The surface covered by this 83-residue minibinder consists of an exposed β-strand edge and the helices on either side of it. It belongs to an isocitrate/isopropylmalate family dehydrogenase from Streptomyces, possibly one domain of the full protein. All structures and outcomes here are computed, and none has been measured.

Target sequence: NTKVDKSGTFTVTFTPDDGSEPQVHDVVKIPEDGGVIMGMYNFRKSIQDFARSSFNFALQQNYPVFLSTKNTILKGYDGMFKDEFERIFTEEYREQFDAKGLTYEHRLIDDMVASCLKWEGGYVWACKNYDGDVQSDTVA

Starting binder: GIHIMLYSAKDEKFIAQMPNNIKTEEQRKKAVFLLLKIMRELSKIPFEEAKSIEIDGKEYILVREGDELKVVIDGLEFRIRRL

The two are predicted to dock like this:
Amino acid sequence: NTKVDKSGTFTVTFTPDDGSEPQVHDVVKIPEDGGVIMGMYNFRKSIQDFARSSFNFALQQNYPVFLSTKNTILKGYDGMFKDEFERIFTEEYREQFDAKGLTYEHRLIDDMVASCLKWEGGYVWACKNYDGDVQSDTVA
Amino acid sequence: GIHIMLYSAKDEKFIAQMPNNIKTEEQRKKAVFLLLKIMRELSKIPFEEAKSIEIDGKEYILVREGDELKVVIDGLEFRIRRL
């Protein structure tokens, strides 16, 4: 959490350990009255472990898996979840799921919530950390 | 049906179960949104030290039963554990 009481620009810098040029990104301009910003991060290895945990648990329960993301808006962050889940499913789990008649699907979070309101069957919902009340705003 | 959520935050993972006493679609809608809010708030604090969470301005007590945390909101019981 970072709070400021005046106008300005929040930026993020990534400095590679190999000595290559830092990457600087302007995140947002803060207006006169100030604001607050929160960072959200994850690690590829942690996402991979989460995917395997989700698939392993689903195989134990004989349930399909649905991953929810907002990757059309959070393309970098949520995109890694989507890509790693798809890759790991295809490379390590598809045959086991097929043998049991189970499926894996990625869904946008708004679609997943709408489905959850209607579905009565068992399933594993792989859900990632999601900022604030954005999800509640999509189901008015 | 039994709905199970696995939730990822930072490098932690959680399993949560939807309440099993849902009788109406309105209760299901409420439970889905509450579970998402619960998981968001729990992910902000150390799981092993969590005693309460705040949802929509109200404080709810977490009851620890073994390696699970239980919270009851509006008659809906949620159970969460850390993987």

The binder's first strand pairs with the target's Tyr123 to Asn129. Its second strand lies against the target helix bearing Phe50 and Phe57, while its first helix meets the target's Val113, Leu117 and Trp125. Each design mutates the reference, the best binder so far, and is compared with it.

## Design 1: The N-terminus

What do Ile2Pro and His3Ile do to the starting binder? They are predicted to improve binding, and this design becomes the reference. Pro2 settles against the target's Tyr63 and makes a backbone hydrogen bond to Gly122, where isoleucine only grazed the surface. Ile3 gives up histidine's hydrogen bond to the target's Tyr123 but still packs against it. A stiffer lead-in and a strand-friendly residue may both help.

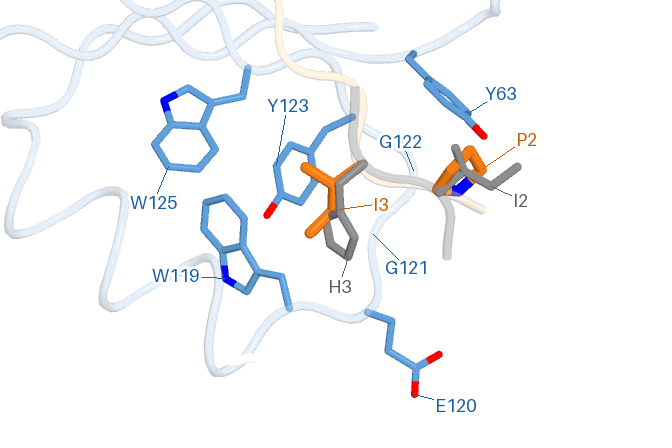
Ile2Pro and His3Ile near the target's Tyr63, Gly122 and Tyr123, with old side chains gray, new ones orange and target residues blue. These views use one predicted model apiece and draw its polar contacts as dashes; the description keeps to bonds found in a majority of the models.

## Design 2: Two arginines

How do Arg40Lys and Arg81Ser fare? The calculation sees little difference, so the reference stays. Neither arginine has a steady target contact in the reference. Lys40 adds a hydrogen bond to the backbone of the target's Asp131, without evident benefit.

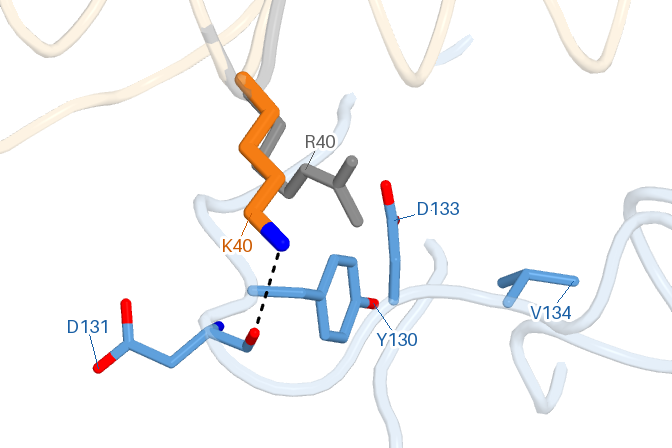
Arg40Lys beside the target's Tyr130, Asp131 and Asp133.

## Design 3: Strand and helix

What follows from Ile4Thr, Arg28Met and Arg40Pro? The design underperforms in silico and is dropped. Smaller, polar Thr4 keeps the target's Phe57 but loses Gln61 and Tyr63. Met28 cannot make arginine's hydrogen bond to the target's Trp119 backbone, and Pro40 may strain the binder's helix. The pose shifts, and the binder's Ser8 loses its strand pairing.

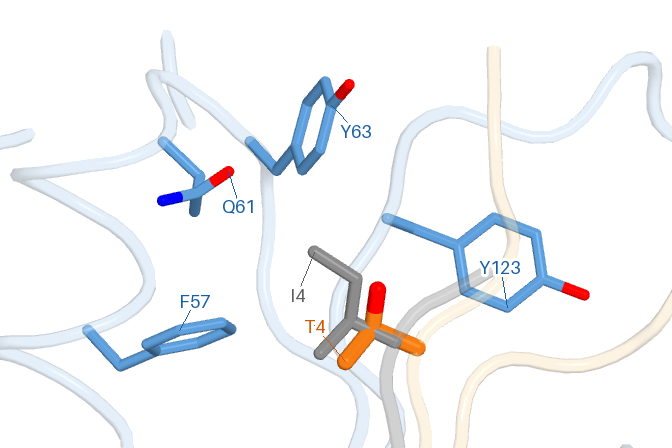
Ile4Thr with the target's Phe57, Gln61 and Tyr63.

## Design 4: Both ends of the first strand

Do Pro2Ile and Ser8Val matter? Together they are predicted to be harmless, and the reference stands. Val8 adds packing against the target's Phe81 and Lys128. Ile2 trades packing on the target's Tyr63 for backbone hydrogen bonds, while the binder's Gly1 loses its bond to Gly122. Gains and losses may cancel.

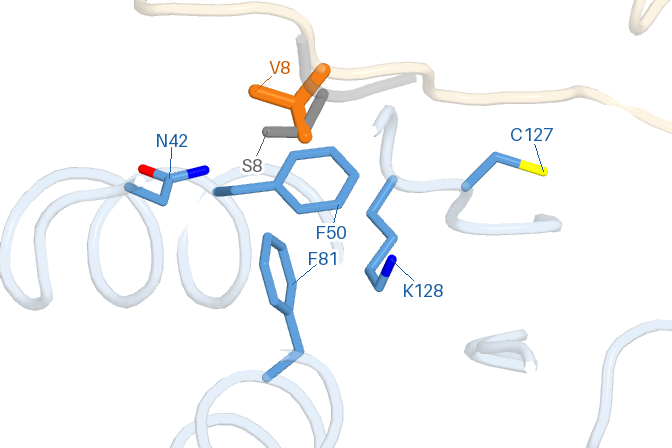
Ser8Val among the target's Phe50, Phe81 and Lys128.

## Design 5: Side-chain size

What about Leu6Val with Ile15Trp? The prediction hardly moves, and neither is kept. Val6 preserves the strand pairing but touches the target's Phe57 in place of Phe50 and Ser54. Trp15, for all its bulk, reaches only the target's Phe57, as isoleucine did.

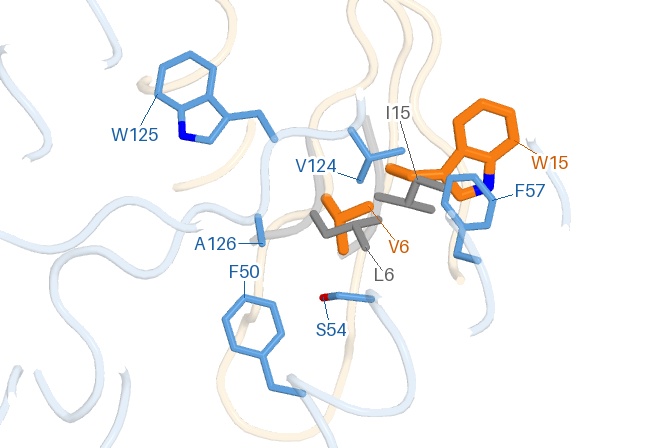
Leu6Val and Ile15Trp near the target's Phe50, Ser54 and Phe57.

## Design 6: Along the first helix

How does the binder take Leu36Ile and Lys44Trp? It performs about equally in silico, leaving the reference unchanged. Isoleucine packs on the target's Trp125 as leucine did, so either hydrophobic shape seems to fit. Position 44 makes no steady contact before or after.

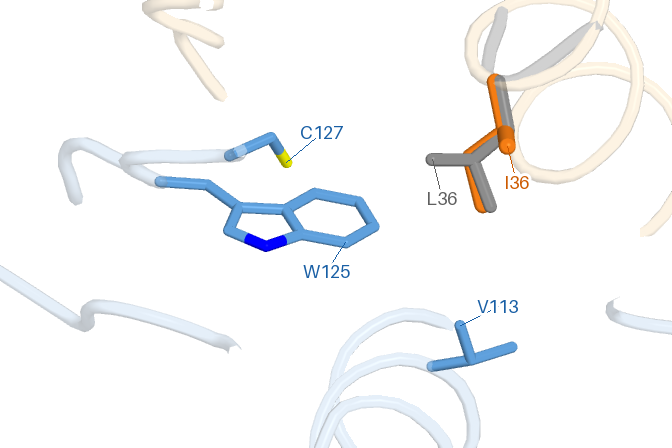
Leu36Ile beside the target's Trp125.

## Design 7: Two isoleucines

What happens when Pro2Ile accompanies Met5Ile? The calculation disfavors the pair, which is set aside. Ile2 stops packing on the target's Tyr63, and Ile5 keeps Trp125 but loses Cys127. Since Pro2Ile was tolerated in design 4, the loss of methionine's reach is the likelier cause, though it is not tested alone.

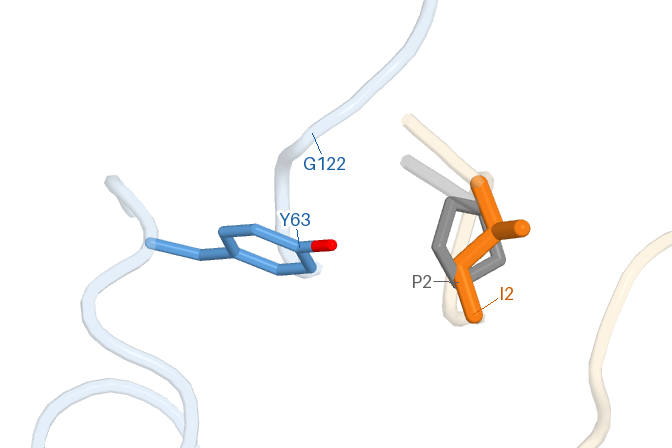
Pro2Ile next to the target's Tyr63 and Gly122.

## Design 8: Loop, strand and helix

Do Lys10Arg, Ile15Leu and Phe33Met change the outlook? They are predicted to be neutral and are not retained. Arg10 reaches the target's Tyr41 and Asn42, where lysine made only glancing contacts, and Leu15 keeps Phe57. Met33 loses the target's Val113, perhaps offsetting that gain.

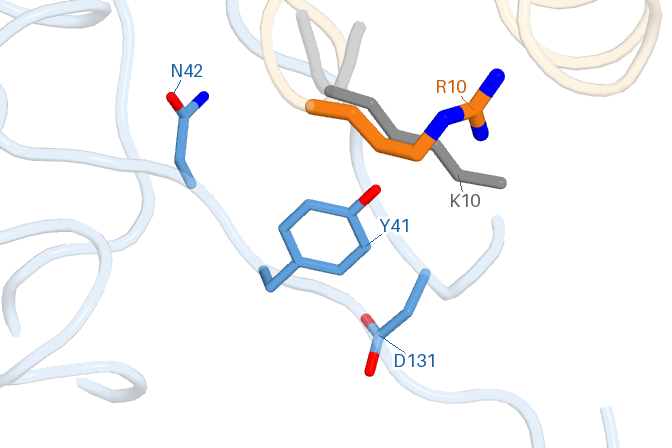
Lys10Arg near the target's Tyr41 and Asn42.

## Design 9: Around the hairpin turn

What comes of Ser8Gln, Lys10Ala and Phe14Ile? This design outperforms the reference in silico and replaces it. Gln8 still packs on the target's Phe50, and now also touches Phe81 and hydrogen bonds to Asn42, although a backbone bond to Asn129 goes. A long side chain with a polar tip plausibly suits this mixed pocket. Ala10 and Ile14 make no steady contacts, but could contribute through the binder's shape.

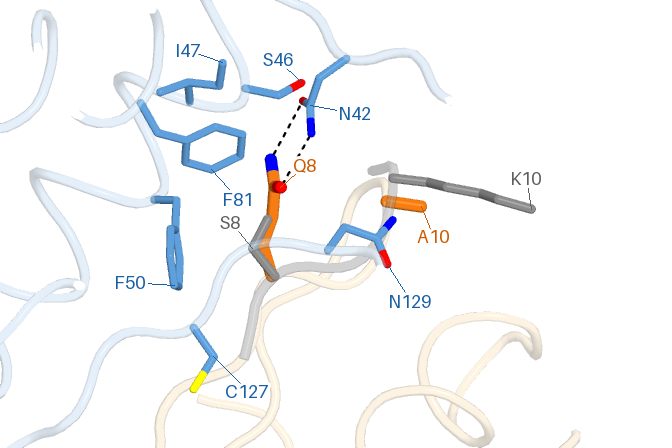
Ser8Gln and Lys10Ala with the target's Asn42, Phe50 and Phe81.

## Design 10: Moving an aromatic ring

How do Pro2Phe and Phe33Leu compare? They are predicted to impair binding severely and are discarded. In the new reference, Phe33 packs on the target's Val113, Val134, Gln135, Ser136 and Val139, and leucine holds none of these. Phe2 fails to pack on the target's Tyr63. Phe33's broader footprint may explain why replacing it looks costlier than in design 8.

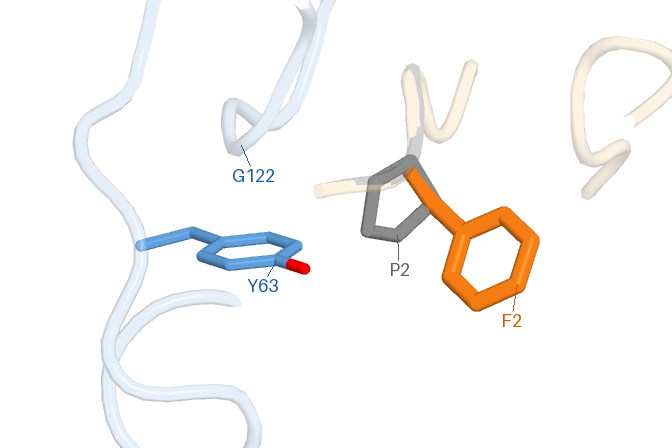
Pro2Phe beside the target's Tyr63 and Gly122.

## Design 11: Positions 1 and 3

What is the effect of Gly1Ala and Ile3Arg? The calculation goes against them, and the reference holds. Arg3 adds contacts with the target's Trp119 to Gly121, but backbone bonds are lost from position 1 to the target's Gly122 and from Pro2 to Tyr123. Strand pairing may count for more here than added side-chain contact.

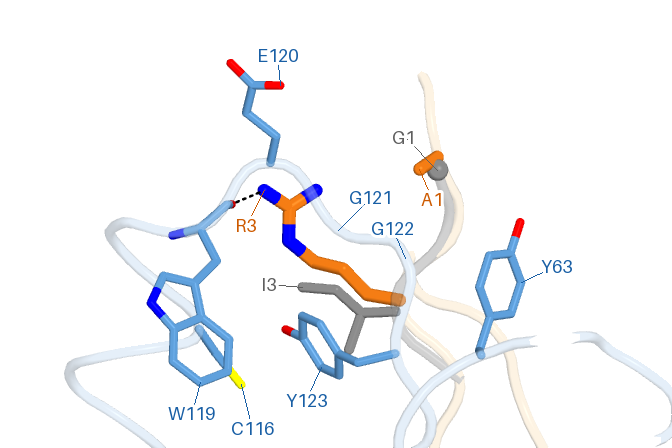
Gly1Ala and Ile3Arg along the target's Trp119 to Tyr123.

## Design 12: Facing the target's aromatic helix

How do Leu6Phe, Gln8Met and Leu83Ala perform? They are predicted to be harmful and are left behind. Phe6 keeps leucine's partners and adds the target's Ser53. Met8 still packs on the target's Phe50 and Phe81 but lacks the amide that bonded to Asn42, and Ala83 no longer reaches Phe57. These losses may outweigh the extra packing.

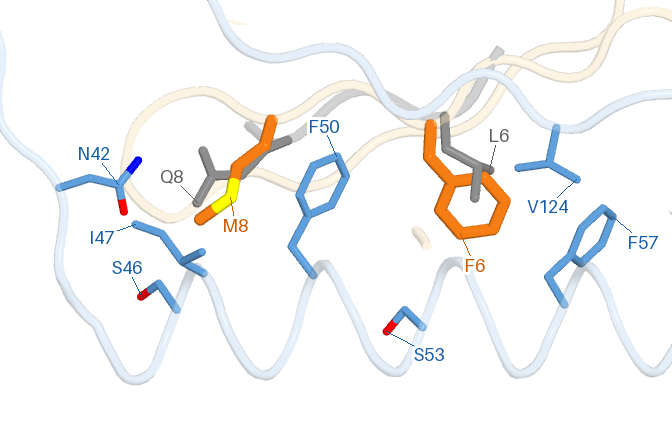
Leu6Phe and Gln8Met near the target's Asn42, Phe50 and Phe57.

## Design 13: Rearranging charges

What do Lys13Met, Glu25Pro and Val32Glu bring? The design underperforms badly in silico and goes no further. Met13 forfeits the salt bridge to the target's Asp49. Glu32 hydrogen bonds to the target's Tyr123 but loses valine's packing on Trp125, and a charge is probably costly in this hydrophobic patch. Position 25 remains peripheral.

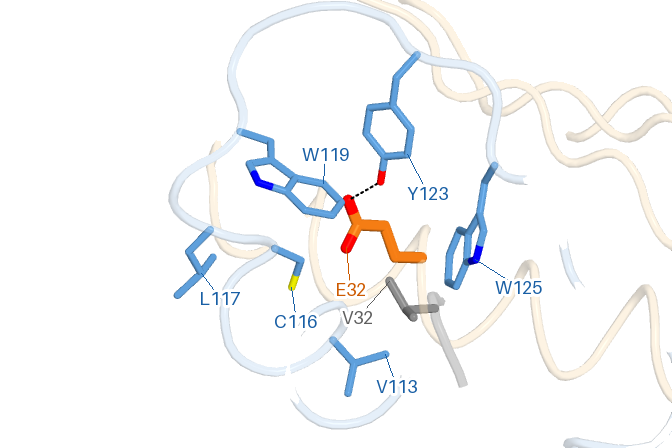
Val32Glu among the target's Cys116, Tyr123 and Trp125.

## Design 14: Across the two strands

Where do Ile3His, Tyr7Leu and Ala16Pro lead? They are strongly disfavored by the calculation, so the reference remains. His3 gains hydrogen bonds, but Leu7, lacking a hydroxyl, loses tyrosine's bonds to the backbone of the target's Tyr130 and Asp131. Pro16 makes no steady contact, yet its missing backbone NH may disturb the binder's own sheet.

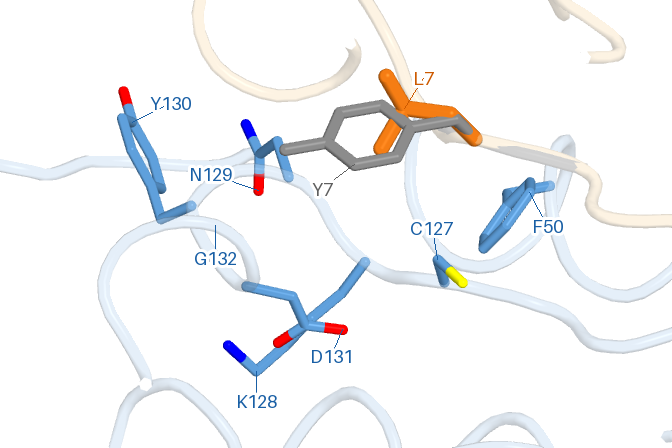
Tyr7Leu beside the target's Asn129, Tyr130 and Asp131.

## Design 15: The second strand

What do Ala16Glu and Met18Arg do? The pair is predicted to be helpful and becomes the new reference. Neither old residue had a steady contact, whereas Glu16 packs on the target's Phe57 and Arg18 brushes Phe57 and Gln61. The binder's Glu12 also gains the target's Phe43 and Ser46, and Ile14 gains Phe50. A reseated second strand may explain the gain, despite some lost first-strand contacts.

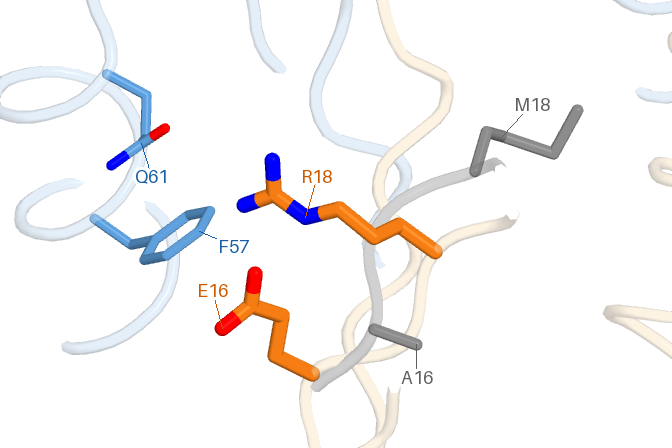
Ala16Glu and Met18Arg near the target's Phe57 and Gln61, with the old binder laid onto the new pose.

## Design 16: Positions 14 and 83

How do Ile14Thr and Leu83Ile turn out? Predicted binding falls sharply, and both are rejected. Thr14 loses the target's Phe50, Ile83 moves from the target's Phe57 to Ser53, and the binder adopts a different pose. Hydrophobic cover for these two rings may help hold it in place.

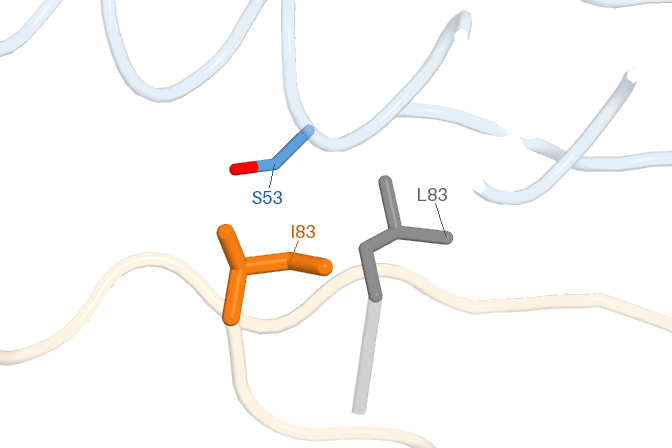
Leu83Ile by the target's Ser53, with the old binder laid onto the new pose.

## Design 17: Three interface positions

What results from Ile3Phe, Gln8Ser and Phe33Val? The design falls far behind in silico and is not kept. Phe3 adds the target's Trp125, but Ser8 loses Asn42 and Phe81 and scarcely meets Phe50. Val33 leaves the target's Val113 and Leu117. Shortening two well-placed side chains probably costs more than the new ring supplies.

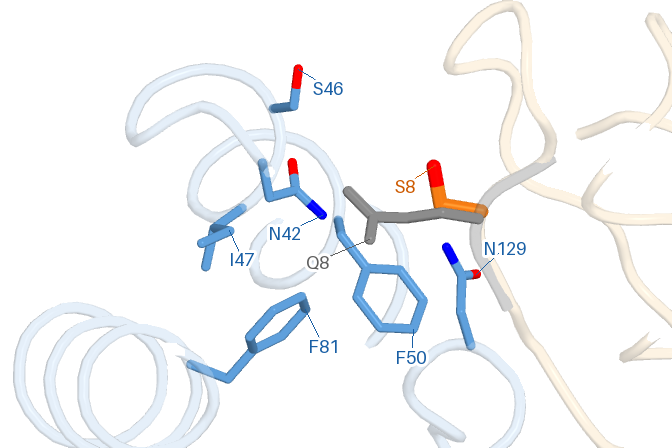
Gln8Ser with the target's Asn42, Phe50 and Phe81.

## Design 18: Second strand and first helix

What about Ile14Val, Arg28Phe and Met39Gln? The calculation heavily disfavors them, and the reference is unchanged. Phe28 finds hydrophobic partners but cannot replace arginine's hydrogen bonds to the backbone of the target's Cys116, Leu117 and Trp119. Val14 loses the target's Phe50, Gln39 loses Cys127 and Asn129, and the pose shifts. Any of these could contribute.

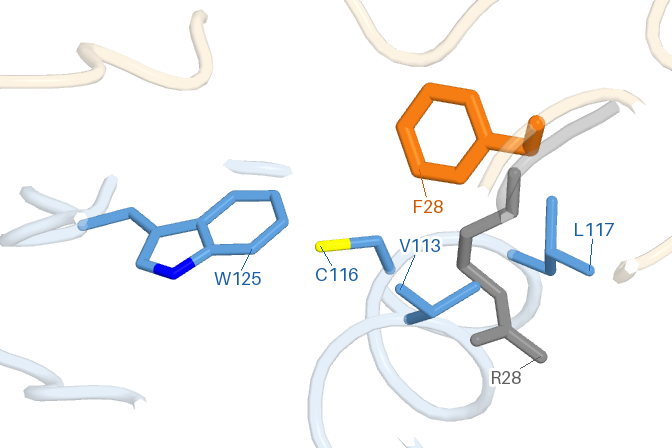
Arg28Phe near the target's Cys116, Leu117 and Trp125, with the old binder laid onto the new pose.

## Design 19: Positions 8 and 16

How do Gln8Thr and Glu16Pro fare? They are predicted to be very harmful and are dropped. Gln8 had engaged the target's Asn42, Phe50 and Phe81, and Glu16 its Phe57. The model cannot place the new binder reliably, so no new contacts explain the result. As in design 14, proline may disrupt the second strand.

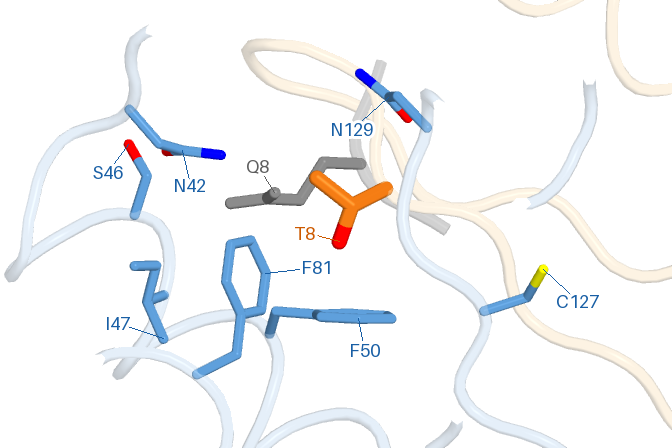
Gln8Thr near the target's Asn42, Phe50 and Phe81.

## What this target asks of a binder

The best binder is design 15, which carries Ile2Pro, His3Ile, Ser8Gln, Lys10Ala, Phe14Ile, Ala16Glu and Met18Arg. It far outperforms the start in silico, with a confidently modelled interface.

Final binder: GPIIMLYQAADEKIIEQRPNNIKTEEQRKKAVFLLLKIMRELSKIPFEEAKSIEIDGKEYILVREGDELKVVIDGLEFRIRRL

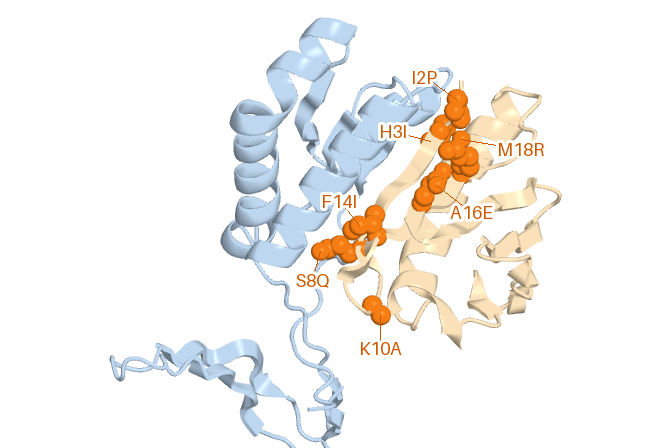
The final complex, with the target pale blue, the binder pale orange and side chains that differ from the start as orange spheres.

Because mutations came in groups, preferences at single positions are inferences. The predictions favor a first strand paired with the target's Gly122 to Asn129, led by Gly1 and Pro2 and hydrophobic at positions 3 to 6, with methionine's reach at 5. At 8 they favor glutamine, which can span the target's Phe50 and Phe81 and bond to Asn42.

On one flank, they favor Ile14 against the target's Phe50, and Glu16 and Leu83 against its Phe57. On the other, they favor Arg28 bonding to the target's backbone around Leu117, with hydrophobic residues at 32, 33, 36 and 39 covering the target's Val113, Leu117, Trp125 and Cys127.

They disfavor designs with proline at 16, a charge at 32, no arginine at 28, or smaller side chains at 4, 14 and, in the later references, 8 and 33. Added bulk does not appear to repay the loss of strand pairing or a well-placed hydrogen bond.